The target is a DUF6894 domain-containing protein from Rhizobiaceae.

Target sequence: MSRYYFDLRNGDGPLRDEHGIEIGTRSDIVHEVTKILVGLASDELPTTDRATISVKVRDEDGKVLSVSTLFFRHEWIDVR

The binder is an antibody Fv, numbered sequentially along each chain rather than by an antibody convention.

Starting sequences: VH: QVQLVQSGAEVKKPGSSVKVSCKASGGTSSIKSMHWVRQAPGQGLEWMGEIFFRSGTADYNQRFKGRVTITADESTSTAYMELSSLRSEDTAVYYCAREHPNIFWIAFDIWGQGTLVTVSS VL: DIVMTQTPLSLSVTPGQPASISCRSSQSFDEGDRENRVHWYLQKPGQSPQLLIYELSNRFSGVPDRFSGSGSGTDFTLKISRVEAEDVGVYYCMQSDPNLPTFGQGTKLEIK

Folding the sequences together gives this model.
Amino acid sequence: MSRYYFDLRNGDGPLRDEHGIEIGTRSDIVHEVTKILVGLASDELPTTDRATISVKVRDEDGKVLSVSTLFFRHEWIDVR
Amino acid sequence: QVQLVQSGAEVKKPGSSVKVSCKASGGTSSIKSMHWVRQAPGQGLEWMGEIFFRSGTADYNQRFKGRVTITADESTSTAYMELSSLRSEDTAVYYCAREHPNIFWIAFDIWGQGTLVTVSS
Amino acid sequence: DIVMTQTPLSLSVTPGQPASISCRSSQSFDEGDRENRVHWYLQKPGQSPQLLIYELSNRFSGVPDRFSGSGSGTDFTLKISRVEAEDVGVYYCMQSDPNLPTFGQGTKLEIK
Repeated sequence: MSRYYFDLRNGDGPLRDEHGIEIGTRSDIVHEVTKILVGLASDELPTTDRATISVKVRDEDGKVLSVSTLFFRHEWIDVR
Repeated sequence: QVQLVQSGAEVKKPGSSVKVSCKASGGTSSIKSMHWVRQAPGQGLEWMGEIFFRSGTADYNQRFKGRVTITADESTSTAYMELSSLRSEDTAVYYCAREHPNIFWIAFDIWGQGTLVTVSS
Repeated sequence: DIVMTQTPLSLSVTPGQPASISCRSSQSFDEGDRENRVHWYLQKPGQSPQLLIYELSNRFSGVPDRFSGSGSGTDFTLKISRVEAEDVGVYYCMQSDPNLPTFGQGTKLEIK
């Protein structure tokens, strides 16, 4: 078990995670990233036709382990 | 306000080593790591590496690996950069810099004043 | 390594006139929020670099609104709408790959 921090970036700019979460496995880290991305997407995507949401994972030393990005674009084809 | 104060200028002979210090003050809880960037006379900026204060581990630009050692003393909020086997092309100003705590893609918002290291015979 | 190439390397501008500095990356930053990895710094004569524009287009605290940044893909631009004497110095673009940040070679701005 170690503590990991999940920094966010979306259309409103960055949000640094000062709390972190105790996680035991690398697969649980990926699960947490996925939860965050899906949750943010649920809130943001219905109000926009274009969005980029990024999650940066840091360990307790501050070292960046991963960056995950969800990219969304919606375009109406029947513009009449 | 965070300030970064570096050790003074140095003149070194080829083949020797230099150790530059960078002391952080003024709200250092926002500083989890320190970066080192150098600038040869009349030239651009080159990232050298980063030290993480809590673990004492460092990441290096591979072109300096084997010659540079970056260390830190968390209790004094001081980072150190030691460059060995000095050559004339190592003549440069050496900067420490912190990454802004709230900018997602690393940006250096506070820099030390720079330390000139001159390597000459 | 991602190479950042700046043009021009030197620029001489009459006060009050606009200036434009280009920065081109060796890899495209099209997808995944990557264009926001580009930052700009100003190093005034005899000073340390200072953060000017962060994440493509955001002015850092205290930076006048005559400075703006833009770009996409491989091409990034810093613009100064009206150059003033205090703007002299060397401008650097930077890309902030967590593994290896890299800088452009710099553009020296002088007043005519």

The site spans several target strands, which carry Arg9, Ser54, Lys56 and Val67, and a charged loop running from Glu60 to Val64. Binder residues are marked heavy or light, and unmarked residues belong to the target. All structures and binding outcomes here are computed, and none comes from an experiment. Each design makes one swap and is ranked against the parent sequence, the best variant up to that point.

What does light P98Y do? Light Pro98, in CDR-L3, rests against Val64.

Result: The swap is predicted to strengthen binding and enters the parent sequence. The tyrosine keeps the Val64 contact, reaches Val67, and both lies against Lys56 and hydrogen bonds to it. A long ring with a polar tip probably suits this mixture of nonpolar and charged surface.

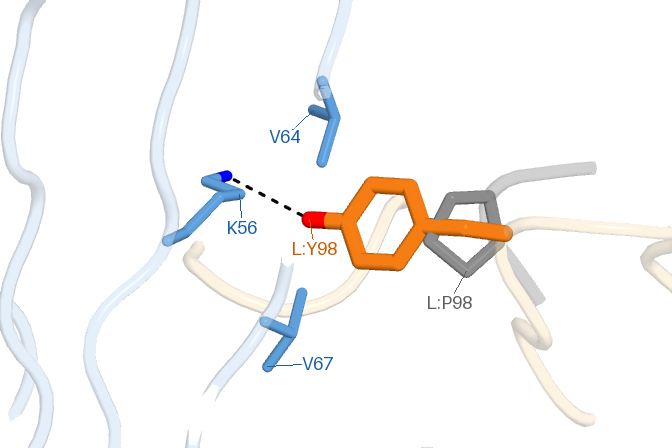
Light P98Y beside Lys56, Val64 and Val67, with the old side chain gray, the new one orange and target residues blue. Each close-up shows one of several predicted models, with close polar atoms joined by dashes; only those that persist from model to model count as bonds in the text.

How does the charge reversal light D33K fare? Light Asp33, in CDR-L1, touches Thr52 and hydrogen bonds to Ser54.

Result: Computed binding goes down sharply, and the antibody cannot be placed reliably. Repulsion is a plausible cause, since Arg9 is near enough to form a salt bridge with the aspartate in the starting design.

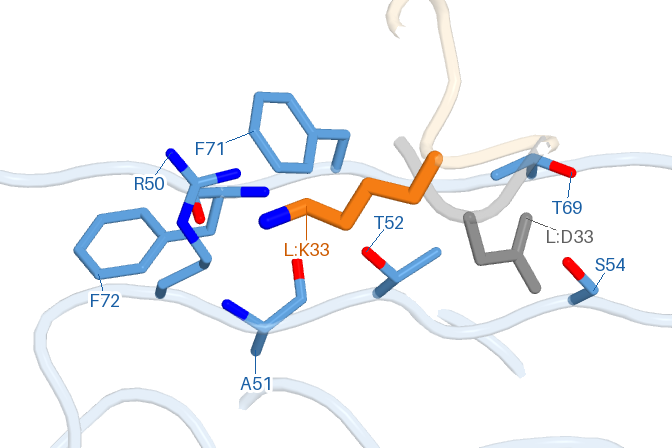
Light D33K laid onto the parent's pose, with target residues including Arg50, Thr52 and Ser54.

Does light N58D matter? Light Asn58, in CDR-L2, has no consistent contact with the target.

Result: Predicted binding is essentially unchanged, and the parent sequence stays. The aspartate finds no lasting partner either, so its charge is probably too distant to count.

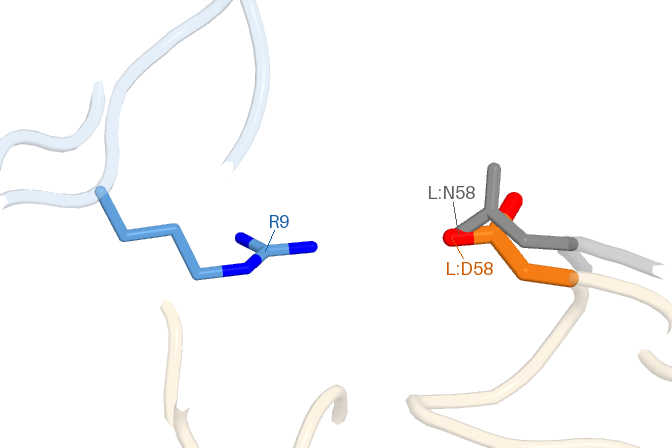
Light N58D, shown with Arg9.

What follows from heavy F104Y? Heavy Phe104, in CDR-H3, lies across Asp7, Leu8, Arg9, Ser54, Val55, Lys56 and Val67, and its backbone hydrogen bonds to Lys56.

Result: The swap is expected to hurt, and it yields no dependable bound structure. Tyrosine adds only a hydroxyl, which suggests that the space around the ring lacks either room or a polar partner for it.

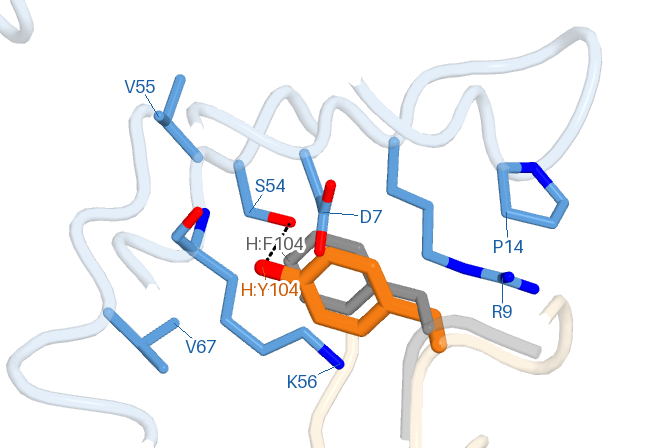
Heavy F104Y among target residues including Asp7, Arg9, Ser54, Lys56 and Val67.

What happens with light S96G? Light Ser96 sits in CDR-L3 without regularly touching the target.

Result: The calculation favors the swap, and it is carried forward. The glycine also stays clear of the target. Elsewhere, light Asp33 settles against Ser54, while packing is lost between heavy Arg54 and Glu60, heavy Phe104 and Asp7, and light Tyr98 and Val67. These shifts do not explain the gain, though glycine may let the loop take a less strained shape.

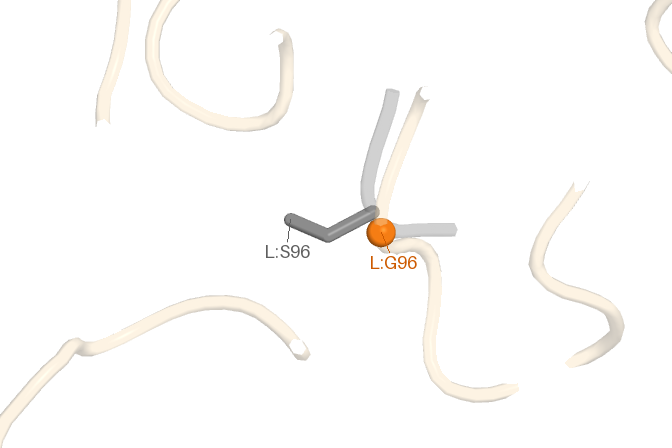
Light S96G, with no target residue near enough to draw.

How does heavy W105Y compare? Heavy Trp105, in CDR-H3, leans on Val67.

Result: It is predicted to weaken binding greatly, leaving the binding position uncertain. The smaller, more polar ring may cover the valine less well or give the loop less support.

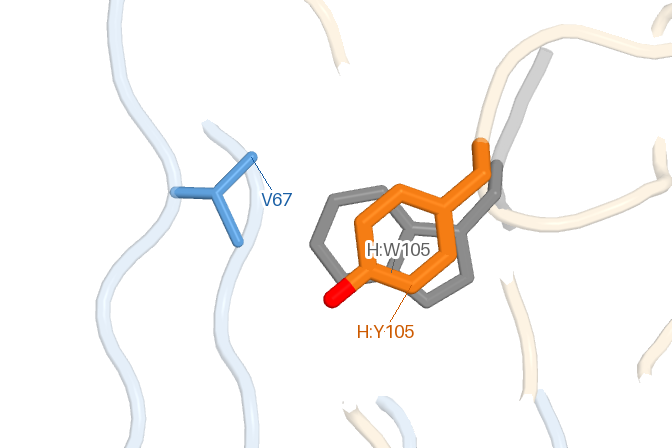
Heavy W105Y superimposed on the parent's pose, next to Val67.

What is the effect of heavy R54L? Heavy Arg54, in CDR-H2, forms a salt bridge with Asp61.

Result: This design is strongly disfavored by the calculation, and no convincing complex emerges. Leucine cannot pair with the acidic Glu60 and Asp61, which probably accounts for the loss.

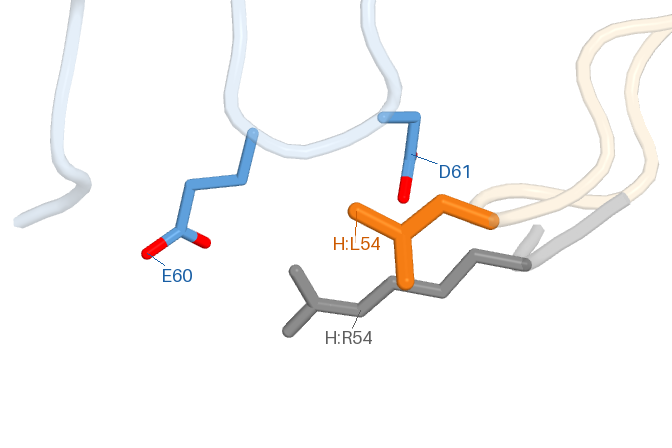
Heavy R54L laid onto the parent's pose, with Glu60 and Asp61.

Where does heavy F52Q lead? Heavy Phe52, also in CDR-H2, covers Gly62 and Lys63.

Result: The modelled interface deteriorates. Glutamine touches only Lys63, and light Asp33 loses its hydrogen bond to Ser54. A flat ring probably fits the exposed backbone at Gly62 better than a flexible amide does.

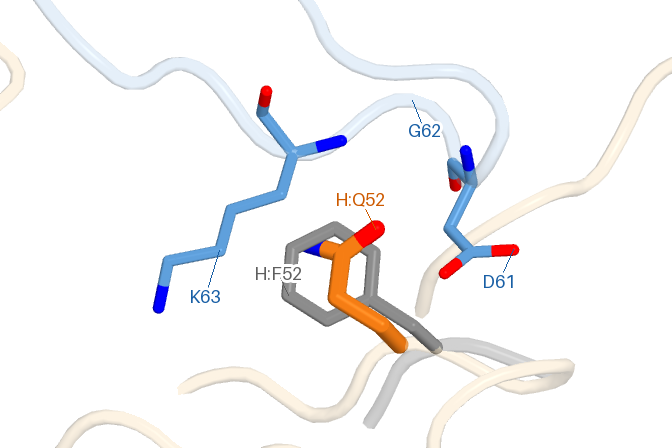
Heavy F52Q beside Asp61, Gly62 and Lys63.

What does light Y98T change? Light Tyr98 now contacts Val64 and Lys56, with a hydrogen bond to the lysine.

Result: Computed binding goes down steeply. Threonine retains Val64 but loses Lys56, presumably because it is too short. Heavy Phe52 picks up Asp61, heavy Phe104 trades Val55 for Asp7, and light Asp33 lets go of Ser54.

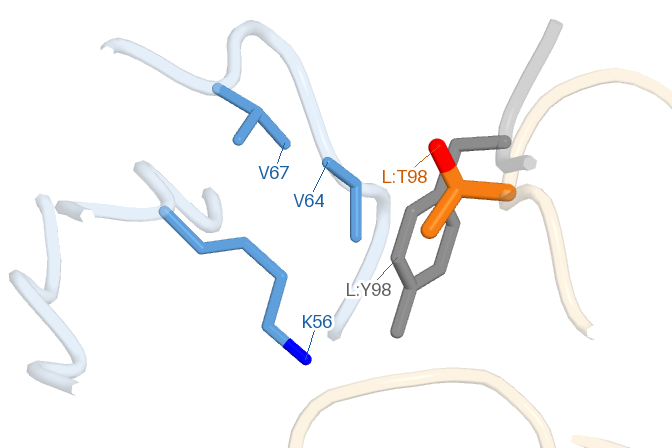
Light Y98T with Lys56, Val64 and Val67.

How does the interface respond to heavy D59K? Heavy Asp59, in CDR-H2, makes a salt bridge with Lys63.

Result: Predicted binding holds about level, and the swap is not kept. The new lysine has no stable target contact, while heavy Phe104 regains Asp7. The lost bridge seems to be worth little, as is common for charge pairs exposed to water.

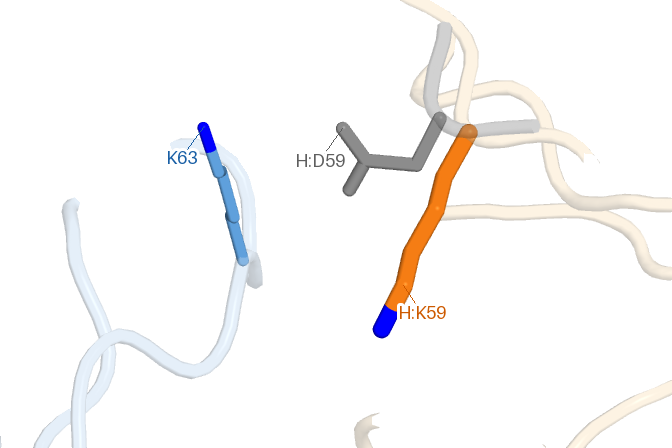
Heavy D59K, shown with Lys63.

What about light Y98V? It puts a small nonpolar side chain in place of the tyrosine that meets Lys56 and Val64.

Result: The swap is predicted to weaken binding. Like threonine, valine reaches only Val64, and the same shifts appear elsewhere. The penalty is smaller, perhaps because valine is the better nonpolar partner for Val64, but the Lys56 interaction is still missing.

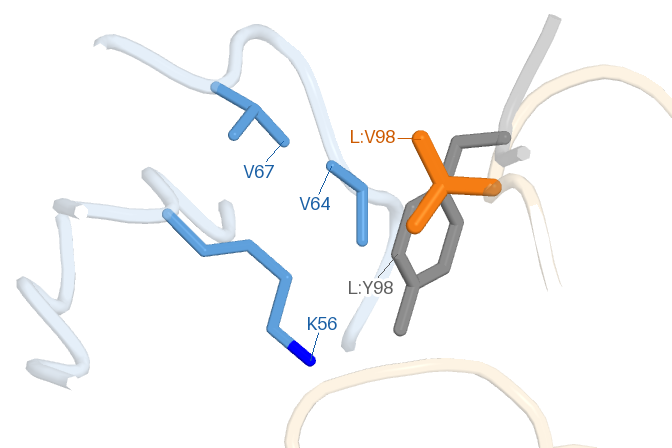
Light Y98V with Lys56, Val64 and Val67.

Does light D33V make a difference? In the current parent, light Asp33 pairs with Arg9, touches Thr52 and Ser54, and hydrogen bonds to the serine.

Result: The calculation shows no clear preference, so the parent sequence stands. Valine only grazes Thr52 and Phe71. The aspartate's polar contacts therefore look dispensable, and the earlier loss with lysine more likely reflects the charge or length it introduces.

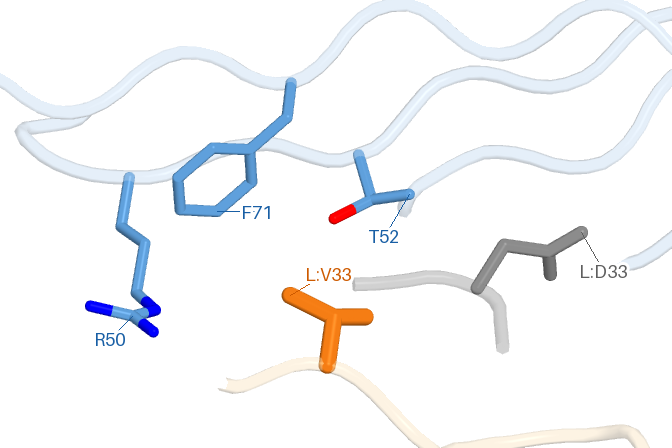
Light D33V near Arg50, Thr52 and Phe71, with the parent laid onto the new pose.

What comes of light Y98F? It keeps the ring but removes the hydroxyl of light Tyr98, which touches Val64 and hydrogen bonds to Lys56.

Result: The swap is expected to hurt badly, and the antibody has no well-defined placement. Together with the threonine and valine designs, this points to the hydroxyl's bond with Lys56 as a major part of what tyrosine offers.

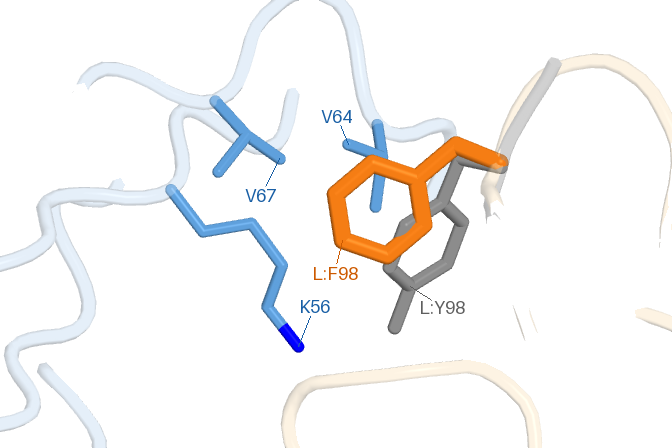
Light Y98F superimposed on the parent's pose, with Lys56, Val64 and Val67.

How does light D30N turn out? Light Asp30, in CDR-L1, just brushes Arg50.

Result: Computed binding hardly moves, and the aspartate is retained. Asparagine makes the same glancing contact. Light Asp33 loses its links to Arg9 and Ser54, another sign that they contribute little.

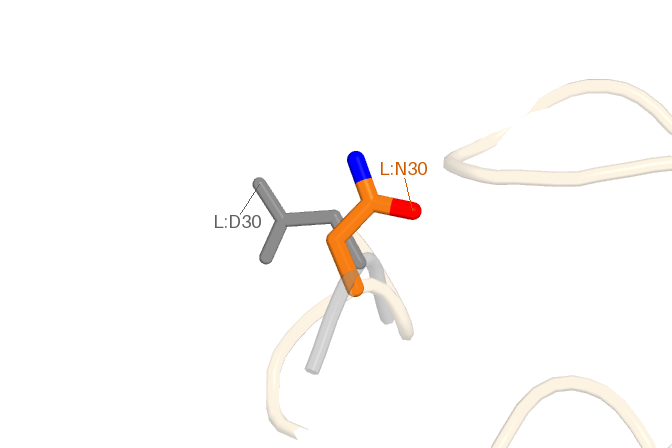
Light D30N, with no target residue within drawing range.

What does shortening a side chain with light E35D do? Light Glu35, in CDR-L1, has no persistent partner on the target.

Result: Computed binding goes up, and this design becomes the parent sequence. The aspartate keeps the negative charge and likewise does not engage the target. The contacts offer no explanation, although an effect on loop shape is possible.

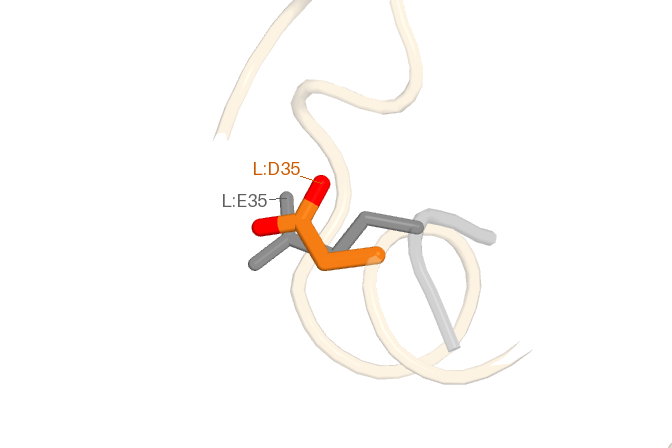
Light E35D, with no target residue close enough to show.

How does heavy R54Y fare? Heavy Arg54 lies against Asp61 in this parent and forms a salt bridge with it.

Result: The modelled interface deteriorates severely, and no trustworthy arrangement is found. Neither tyrosine nor leucine stands in for arginine, which suggests that this position needs positive charge more than bulk.

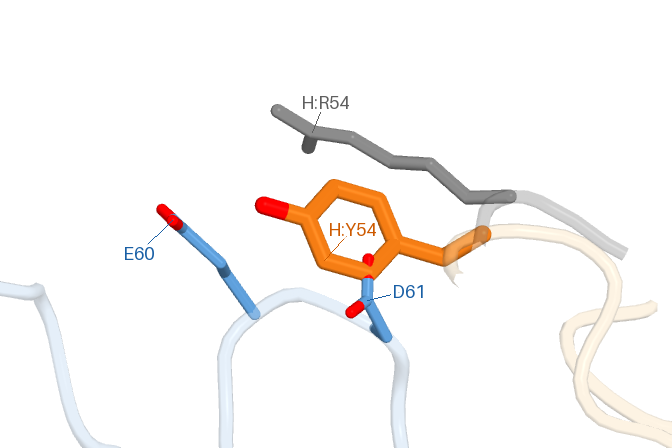
Heavy R54Y laid onto the parent's pose, beside Glu60 and Asp61.

What happens next door, with heavy S55Y? Heavy Ser55, in CDR-H2, sits against Asp61.

Result: The calculation heavily disfavors the swap and cannot settle on a bound position. A large ring probably crowds the place where CDR-H2 meets the target loop.

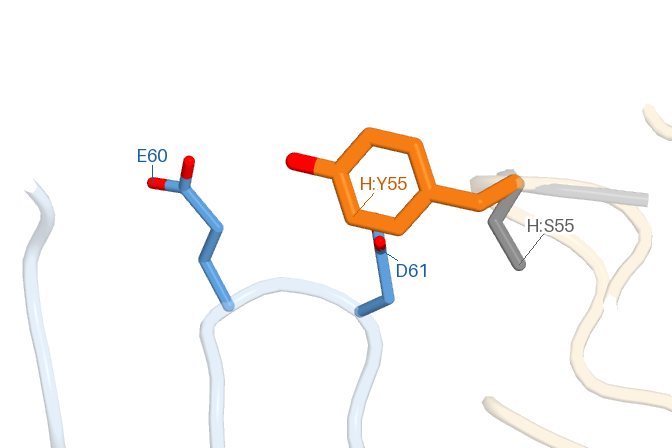
Heavy S55Y superimposed on the parent's pose, with Glu60 and Asp61.

What is the effect of heavy I106L? Heavy Ile106 follows the aromatic pair in CDR-H3 and makes no sustained target contact.

Result: The swap is expected to help, and it is kept. Leucine also stays off the target, while heavy Phe52 gains contact with Asp61. Moving the side chain's branch point may adjust packing within the antibody, but the contacts leave the cause unclear.

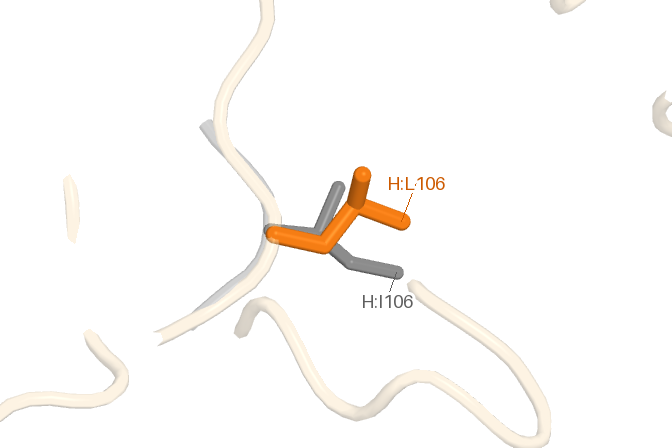
Heavy I106L, with no target residue near enough to appear.

The best design overall combines light P98Y + S96G + E35D with heavy I106L. Its predicted binding is far better than that of the start, and its interface is modelled with confidence.

Final sequences: VH: QVQLVQSGAEVKKPGSSVKVSCKASGGTSSIKSMHWVRQAPGQGLEWMGEIFFRSGTADYNQRFKGRVTITADESTSTAYMELSSLRSEDTAVYYCAREHPNIFWLAFDIWGQGTLVTVSS VL: DIVMTQTPLSLSVTPGQPASISCRSSQSFDEGDRDNRVHWYLQKPGQSPQLLIYELSNRFSGVPDRFSGSGSGTDFTLKISRVEAEDVGVYYCMQGDYNLPTFGQGTKLEIK

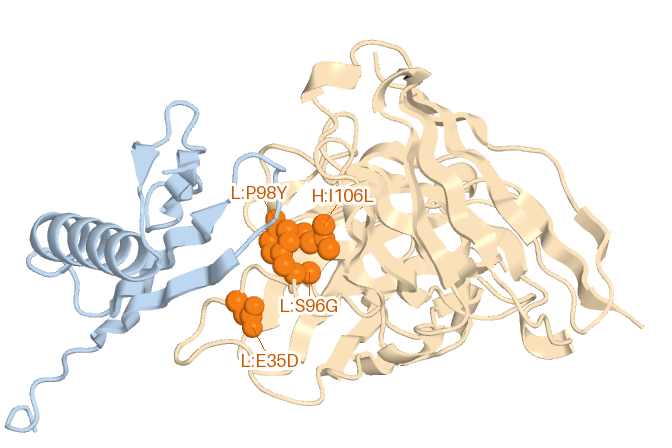
The whole final complex, with the target pale blue, the binder pale orange and the side chains that differ from the start as orange spheres.

Over the target's strands, the predictions favor particular aromatic side chains. Heavy Phe104 spreads across the surface around Arg9 and Lys56, heavy Trp105 covers Val67, and light Tyr98 touches Val64 while hydrogen bonding to Lys56. The rings are not interchangeable: a hydroxyl is favored at light 98 and disfavored at heavy 104. Nearby, light Glu55 pairs with Arg9 and the backbone of heavy Pro101 bonds to Arg16, though no swap tests either.

At the charged loop, the predictions favor a flat ring at heavy 52 over Gly62, arginine at heavy 54 facing Glu60 and Asp61, and a small residue such as serine at heavy 55. Salt bridges appear unequal in value, since those of heavy Asp59 and light Asp33 can go with little computed cost. Light Gly96, light Asp35 and heavy Leu106 are each favored without steady target contact, possibly because they support the binding loops.

The changes to avoid, by these predictions, are lysine at light 33, glutamine at heavy 52, an uncharged residue at heavy 54, bulk at heavy 55, tyrosine at heavy 104 or 105, and a side chain at light 98 that cannot hydrogen bond to Lys56.